# An antibody against ribosomal RNA large subunit methyltransferase H

The surface covered by our antibody lay where a helix ran through a short loop into a strand, with other loops and a second helix close by. It mixed charged side chains with nonpolar ones, and it belonged to ribosomal RNA large subunit methyltransferase H from Synergistales.

The target sequence: MSRGPGQTWVQLKLVILSVGRPKSPLYKNGIEEYHRRIGSCVQFQWQPVRSSGGKSSEASLREEGAAILKKINDRDFLALLDNSGDRFTSEGFSRWLFERLRSTSGRVILCVGGPFGVSRAVKARADVMVSLSPMTLTHDMSLLVLFEQVYRAIAIEKGTGYHH

The antibody's starting heavy and light variable domains: VH: QVQLQQPGAELVKPGASVKLSCKASGYTFTSYPINWVKQRPGQGLEWIGNIDPEDDEINYNEKFKRKATLTVDTSSSTAYMQLSSLTSDDSAVYYCVRTSGGPFILQYWGQGTLVTVSA VL: DIVMTQAAPSVSVTPGESVSISCRSSKSLLGSNGLTQLYWFLQRPGQSPQLLIYRVSNRQSGVPDRFSGSGSGTAFTLRISRVEAEDVGVYYCLQGLDGTGTFGAGTKLELK

The structures and the direction of each binding change were computed, and neither was checked by measurement. Each variant was built on the best design so far, which I'll call the baseline. Antibody residues carry the label heavy or light, and all others are the target's. Numbering runs sequentially along each chain, without an antibody numbering scheme.

## The heavy loops facing Ser84 and Asp127

We began in CDR-H3 with heavy I105F, where the isoleucine rested against Asp127. The prediction was that this variant would bind far more weakly than the baseline. No reliable pose emerged, so I can only suggest that the larger, rigid ring was hard to fit.

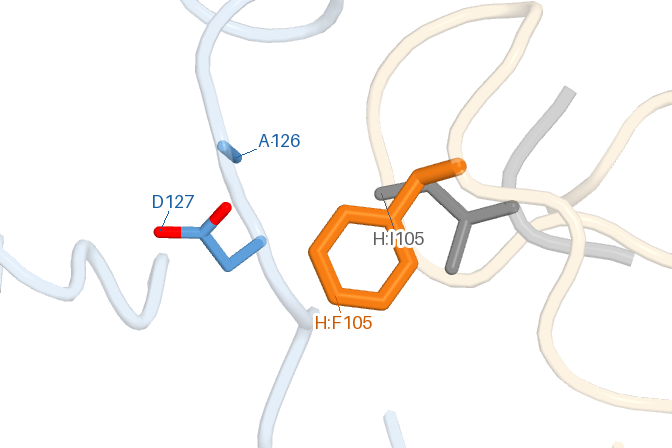
Heavy I105F near target Ala126 and Asp127, with the old side chain in gray, the new one in orange and target residues in blue. In every panel, a dashed line is a polar contact in that particular model; the description keeps to bonds found in a majority of the models.

Next came heavy S31E in CDR-H1, replacing a serine that hydrogen-bonded to Ser84. Predicted binding after this mutation: reduced. Again the complex could not be placed with confidence. A long, charged glutamate may have suited that spot less well than a small hydroxyl, and the starting design remained the baseline.

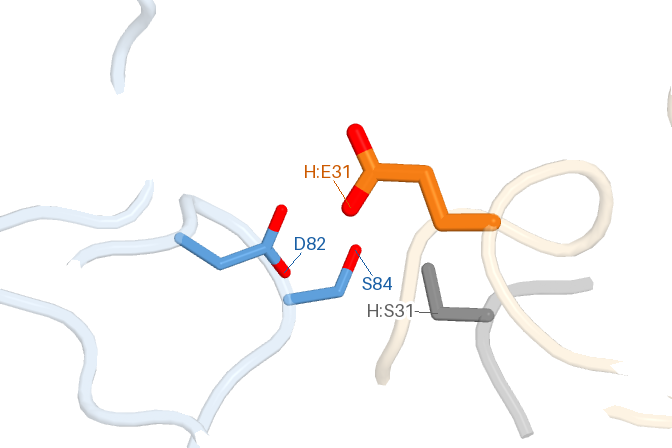
Heavy S31E beside target Asp82 and Ser84.

Back in CDR-H3, heavy G101V changed a glycine that only grazed Lys123, Ala126, Asp127, Val128 and Met129. Modeling suggested that the antibody gained affinity, and this variant became the baseline.

The valine packed against all five residues, and heavy Tyr32 gained a hydrogen bond to the Ser84 backbone. There was a price: heavy Gly102 lost its backbone hydrogen bond with Ala126, heavy Ile105 its contact with Asp127, and heavy Tyr108 its hydrogen bond to Asp86. Filling the space with a compact nonpolar group apparently outweighed those losses.

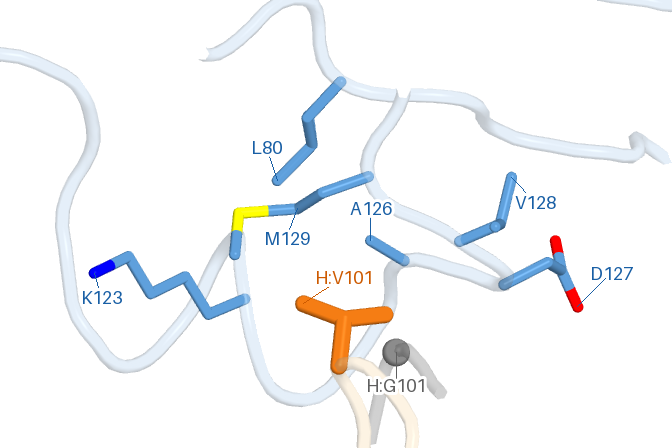
Heavy G101V among target Leu80, Lys123, Ala126, Asp127, Val128 and Met129.

## CDR-L2 and the heavy loops across from it

Now consider light N58F+L97T. The asparagine, in CDR-L2, just brushed Asp127, while the leucine, in CDR-L3, had no lasting contact with the target. This variant was expected to bind more strongly than the baseline, and both mutations were carried forward.

Light Phe58 lay against Arg75, Asp76 and Phe77, whereas light Thr97 still made no steady contact. Light Arg55 moved its hydrogen bonds from the backbone of Arg125 and Ala126 to that of Asp74 and Asp76. Heavy Thr28 picked up contact with Ser84, and light Tyr54 lost its hydrogen bond to Asp127. The new ring seemed the likelier contributor, but neither mutation was tried alone.

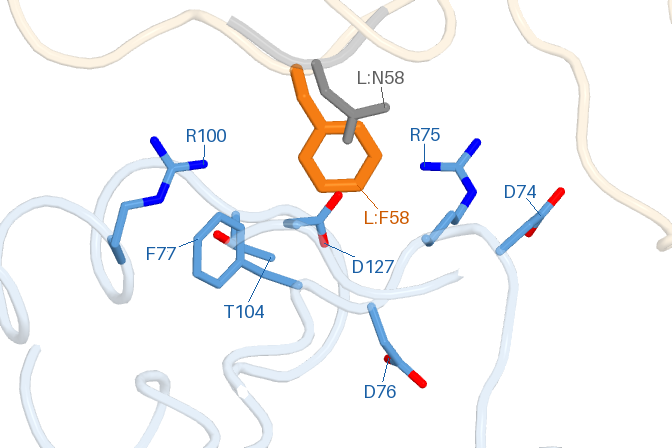
Light N58F with target residues including Arg75, Asp76, Phe77 and Asp127.

Heavy D55E + light R55S changed two charged residues. The aspartate formed a salt bridge with Arg120. The arginine bridged to Asp127 and bonded to the backbone of Asp74 and Asp76, though it sat near the like-charged Arg125. Computed binding after the pair: sharply reduced. There was no trustworthy pose to inspect. Glutamate preserved the negative charge, so I would suspect the missing arginine, without being able to separate the two. Neither mutation was kept.

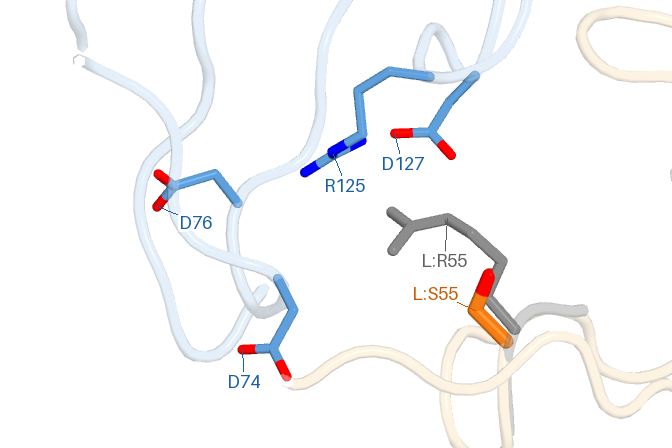
Light R55S, laid onto the earlier design's pose, near target Asp74, Asp76, Arg125 and Asp127.

In heavy E57A+S100I, the original glutamate paired with Arg120, and the serine hydrogen-bonded to the Asp127 backbone. Modeling indicated a large loss of affinity, so the baseline stood. The alanine made no stable contact, and the isoleucine leaned on Val128. That nonpolar contact probably could not repay two lost polar interactions, though their shares were unresolved.

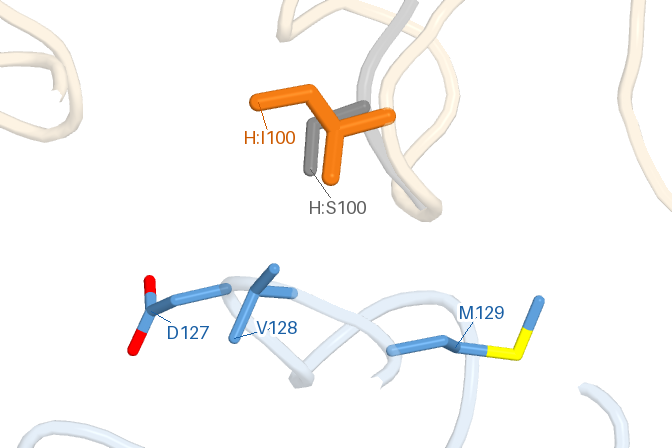
Heavy S100I alongside target Asp127, Val128 and Met129.

Light F58H+R59E took us back to CDR-L2, where the phenylalanine covered Arg75, Asp76 and Phe77, and the arginine's backbone hydrogen-bonded to Arg100. This variant was predicted to bind more weakly than the baseline and was set aside.

The histidine only skimmed the surface, and the glutamate had no steady partner. Light Arg55 also lost its bonds to the Asp74 and Asp76 backbone. Light Leu35 gained contact with Ala124 and light Tyr54 regained its bond to Asp127, but these apparently did not make up for a loosened loop.

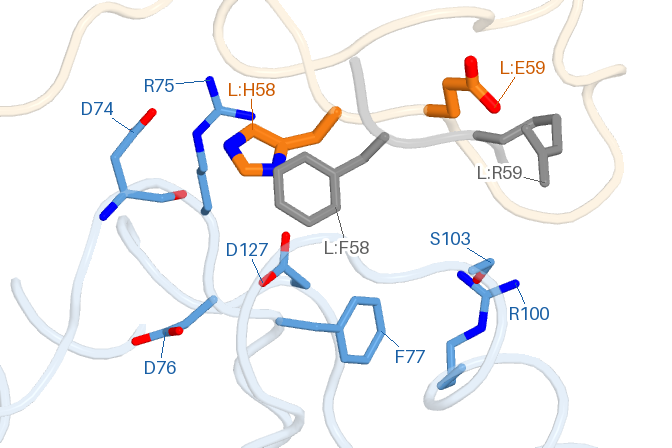
Light F58H+R59E with target residues including Arg75, Asp76, Phe77 and Arg100.

## Around Arg120 and Asp127

Heavy D52N, in CDR-H2, put a neutral amide in place of an aspartate that formed a salt bridge with Arg120. Predicted binding after the mutation: improved, giving us a new baseline.

The asparagine hardly reached Arg120, so the contacts did not explain the gain. One possibility is crowding of charge. Heavy Glu54, Asp55 and Glu57 also faced that arginine, and neutralizing this particular acid may have eased repulsion within the loop.

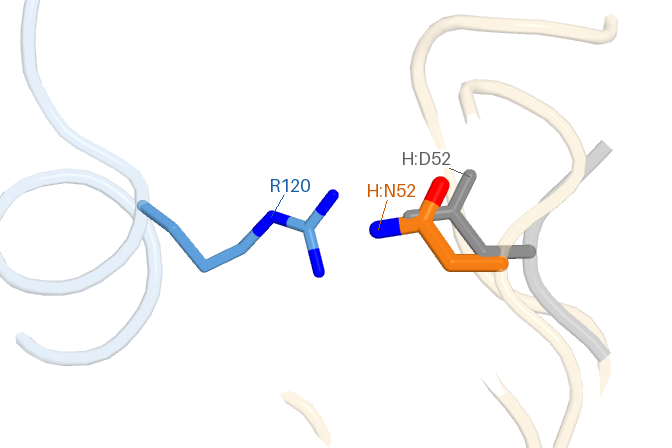
Heavy D52N next to target Arg120.

Heavy S100L then changed, on its own, the serine that bonded to the Asp127 backbone. The models suggested that the antibody lost a great deal of affinity, and the serine stayed. Leucine made only glancing contact with Asp127. Like isoleucine earlier, it was bulkier and had no hydroxyl, which pointed to a need for a small hydrogen-bonding residue.

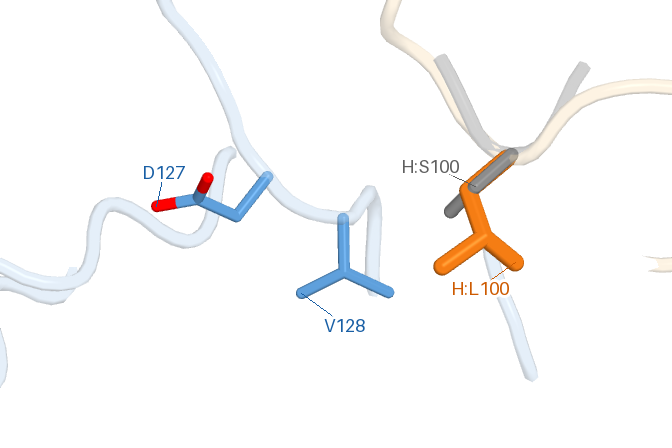
Heavy S100L near target Asp127 and Val128.

What about light R55K? In this baseline, the arginine formed salt bridges with both Asp74 and Asp127, besides bonding to the Asp74 and Asp76 backbone. The variant was expected to show far weaker binding than the baseline and was dropped.

Lysine kept the Asp127 bridge and remained close to Arg125, but lost the links to Asp74 and Asp76. New hydrogen bonds from light Ser61 and Gly62 to Glu99 did not appear to compensate. Arginine's broad guanidinium group can serve several partners at once, and lysine's single amine probably could not match it.

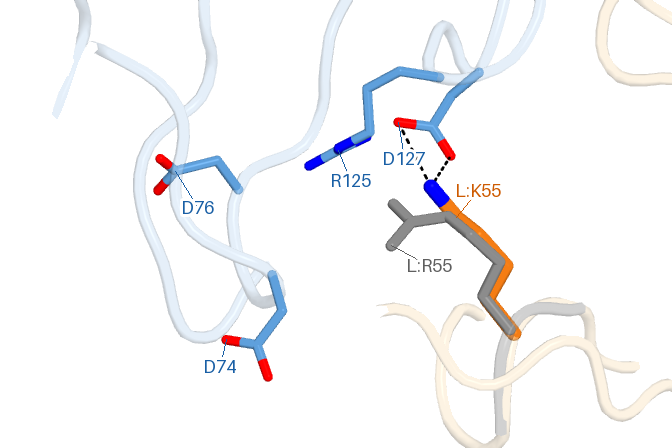
Light R55K among target Asp74, Asp76, Arg125 and Asp127.

Heavy S100L + light L35M replaced the serine bonded to Asp127 together with a CDR-L1 leucine that touched Asp74 and Arg125. Modeled binding after these mutations: greatly reduced, and neither was retained. Heavy Leu100 again scarcely met Asp127, while the methionine packed only against Arg125. Because heavy S100L alone had caused a large predicted loss, we learned little about the methionine.

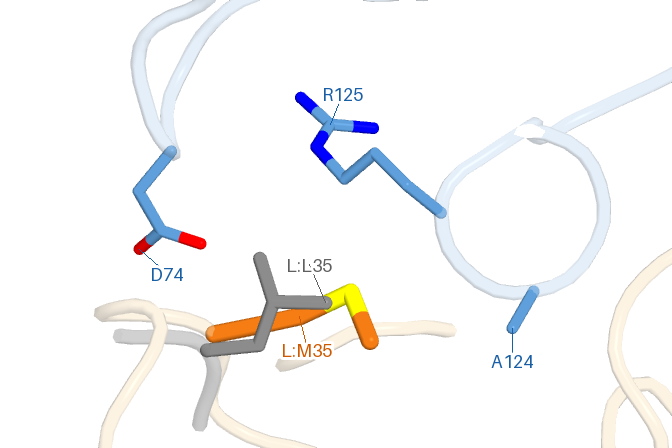
Light L35M beside target Asp74, Ala124 and Arg125.

Heavy E54S exchanged a CDR-H2 glutamate that bridged to both Arg120 and Lys123. Modeling suggested that the antibody lost affinity, leaving the baseline unchanged. The serine only brushed Arg120, presumably lacking the charge and reach to hold either partner. Set beside heavy D52N, this suggested that acids in the same loop could differ in value.

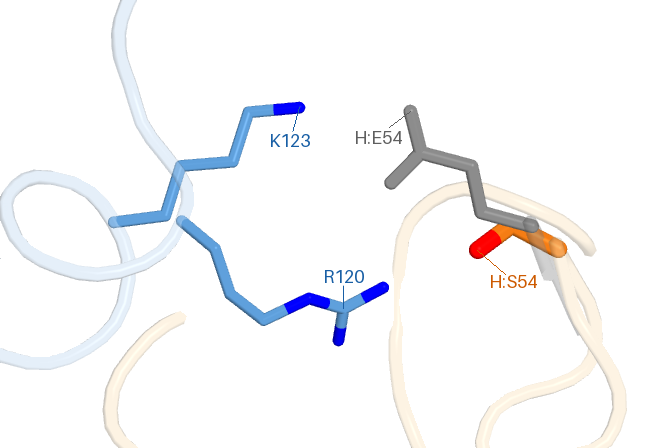
Heavy E54S with target Arg120 and Lys123.

## Along the stretch from Ala126 to Met129

Light Y54D altered a framework tyrosine that lay against Asp127. The prediction for this variant was much weaker binding than the baseline, so the tyrosine was kept. No dependable pose was found, but replacing a ring with a negative charge beside a target aspartate plausibly traded packing for repulsion.

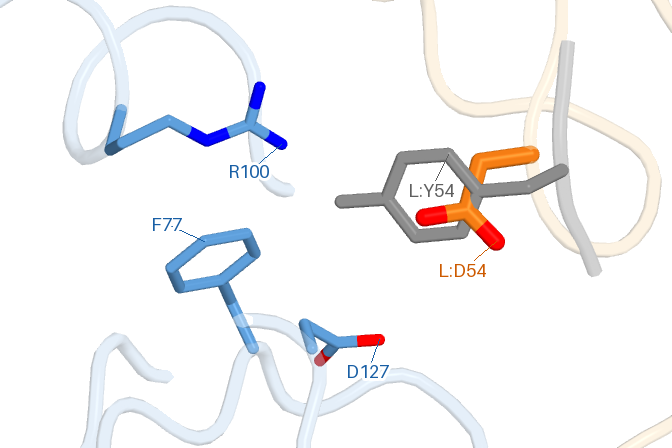
Light Y54D, laid onto the earlier design's pose, near target Phe77, Arg100 and Asp127.

Heavy V101Y revisited the valine nestled against Ala126, Asp127, Val128 and Met129. Computed binding after the mutation: steeply reduced, and valine remained. The structure was too uncertain to read contacts from. Taking glycine, valine and tyrosine together, I would infer room for a modest side chain but not for a large ring.

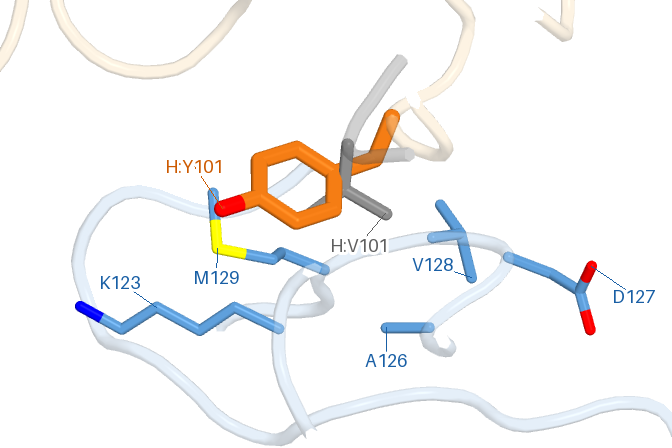
Heavy V101Y among target Lys123, Ala126, Asp127, Val128 and Met129.

Heavy Y32T replaced a CDR-H1 tyrosine that rested on Met129 and hydrogen-bonded to the Ser84 backbone. Modeling pointed to a loss of affinity, and the mutation was not adopted. Threonine made only faint contact with Met129. Heavy Thr28 and Ser31 also let go of Ser84, and heavy Ser100 lost its bond to Asp127, so the tyrosine may have helped position its neighbors.

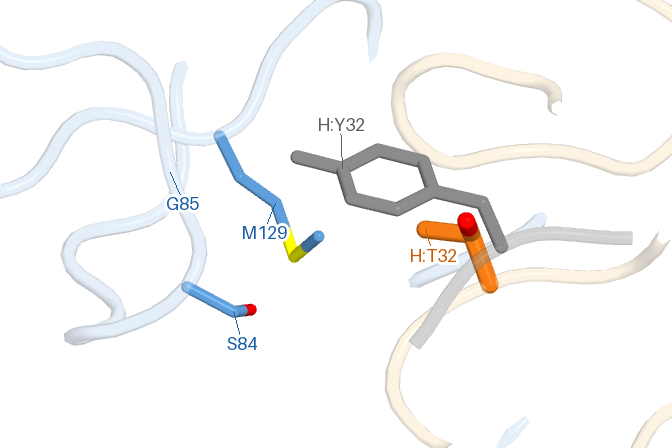
Heavy Y32T near target Ser84, Gly85 and Met129.

## The interface as a whole

The best design carried heavy D52N+G101V and light N58F+L97T. It was predicted to bind far better than the start, with moderate confidence in the modeled interface.

Its sequence: VH: QVQLQQPGAELVKPGASVKLSCKASGYTFTSYPINWVKQRPGQGLEWIGNINPEDDEINYNEKFKRKATLTVDTSSSTAYMQLSSLTSDDSAVYYCVRTSVGPFILQYWGQGTLVTVSA VL: DIVMTQAAPSVSVTPGESVSISCRSSKSLLGSNGLTQLYWFLQRPGQSPQLLIYRVSFRQSGVPDRFSGSGSGTAFTLRISRVEAEDVGVYYCLQGTDGTGTFGAGTKLELK

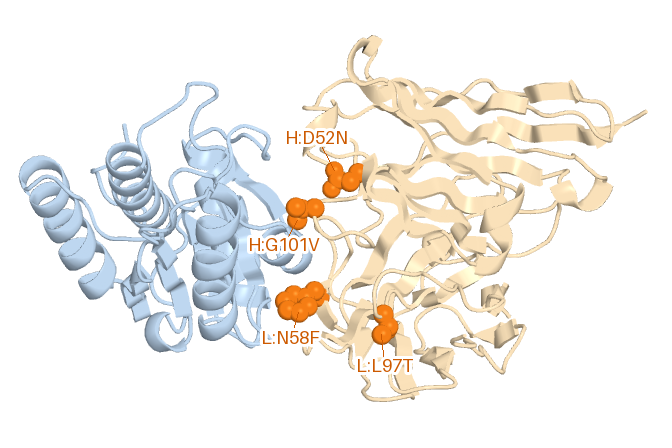
The final complex, with the target in pale blue, the antibody in pale orange and side chains that differ from the start as orange spheres.

So what did this target want? Around Asp127, the predictions favored a compact nonpolar residue at heavy 101, a small hydroxyl at heavy 100, tyrosine at light 54 and arginine at light 55. On the flanks they favored aromatic rings: heavy Tyr32 against Met129 and probably light Phe58 against Arg75 through Phe77, although that position was never changed alone. Facing Arg120 and Lys123, they favored an acid at heavy 54 and a neutral amide at heavy 52, with less direct support for the acids at heavy 55 and 57.

The predictions argued against large rings at heavy 101 and 105, bulky nonpolar residues at heavy 100, and acids at heavy 31 and light 54. At light 55, even lysine was disfavored, so the target appeared to want arginine's hydrogen bonds as well as its charge.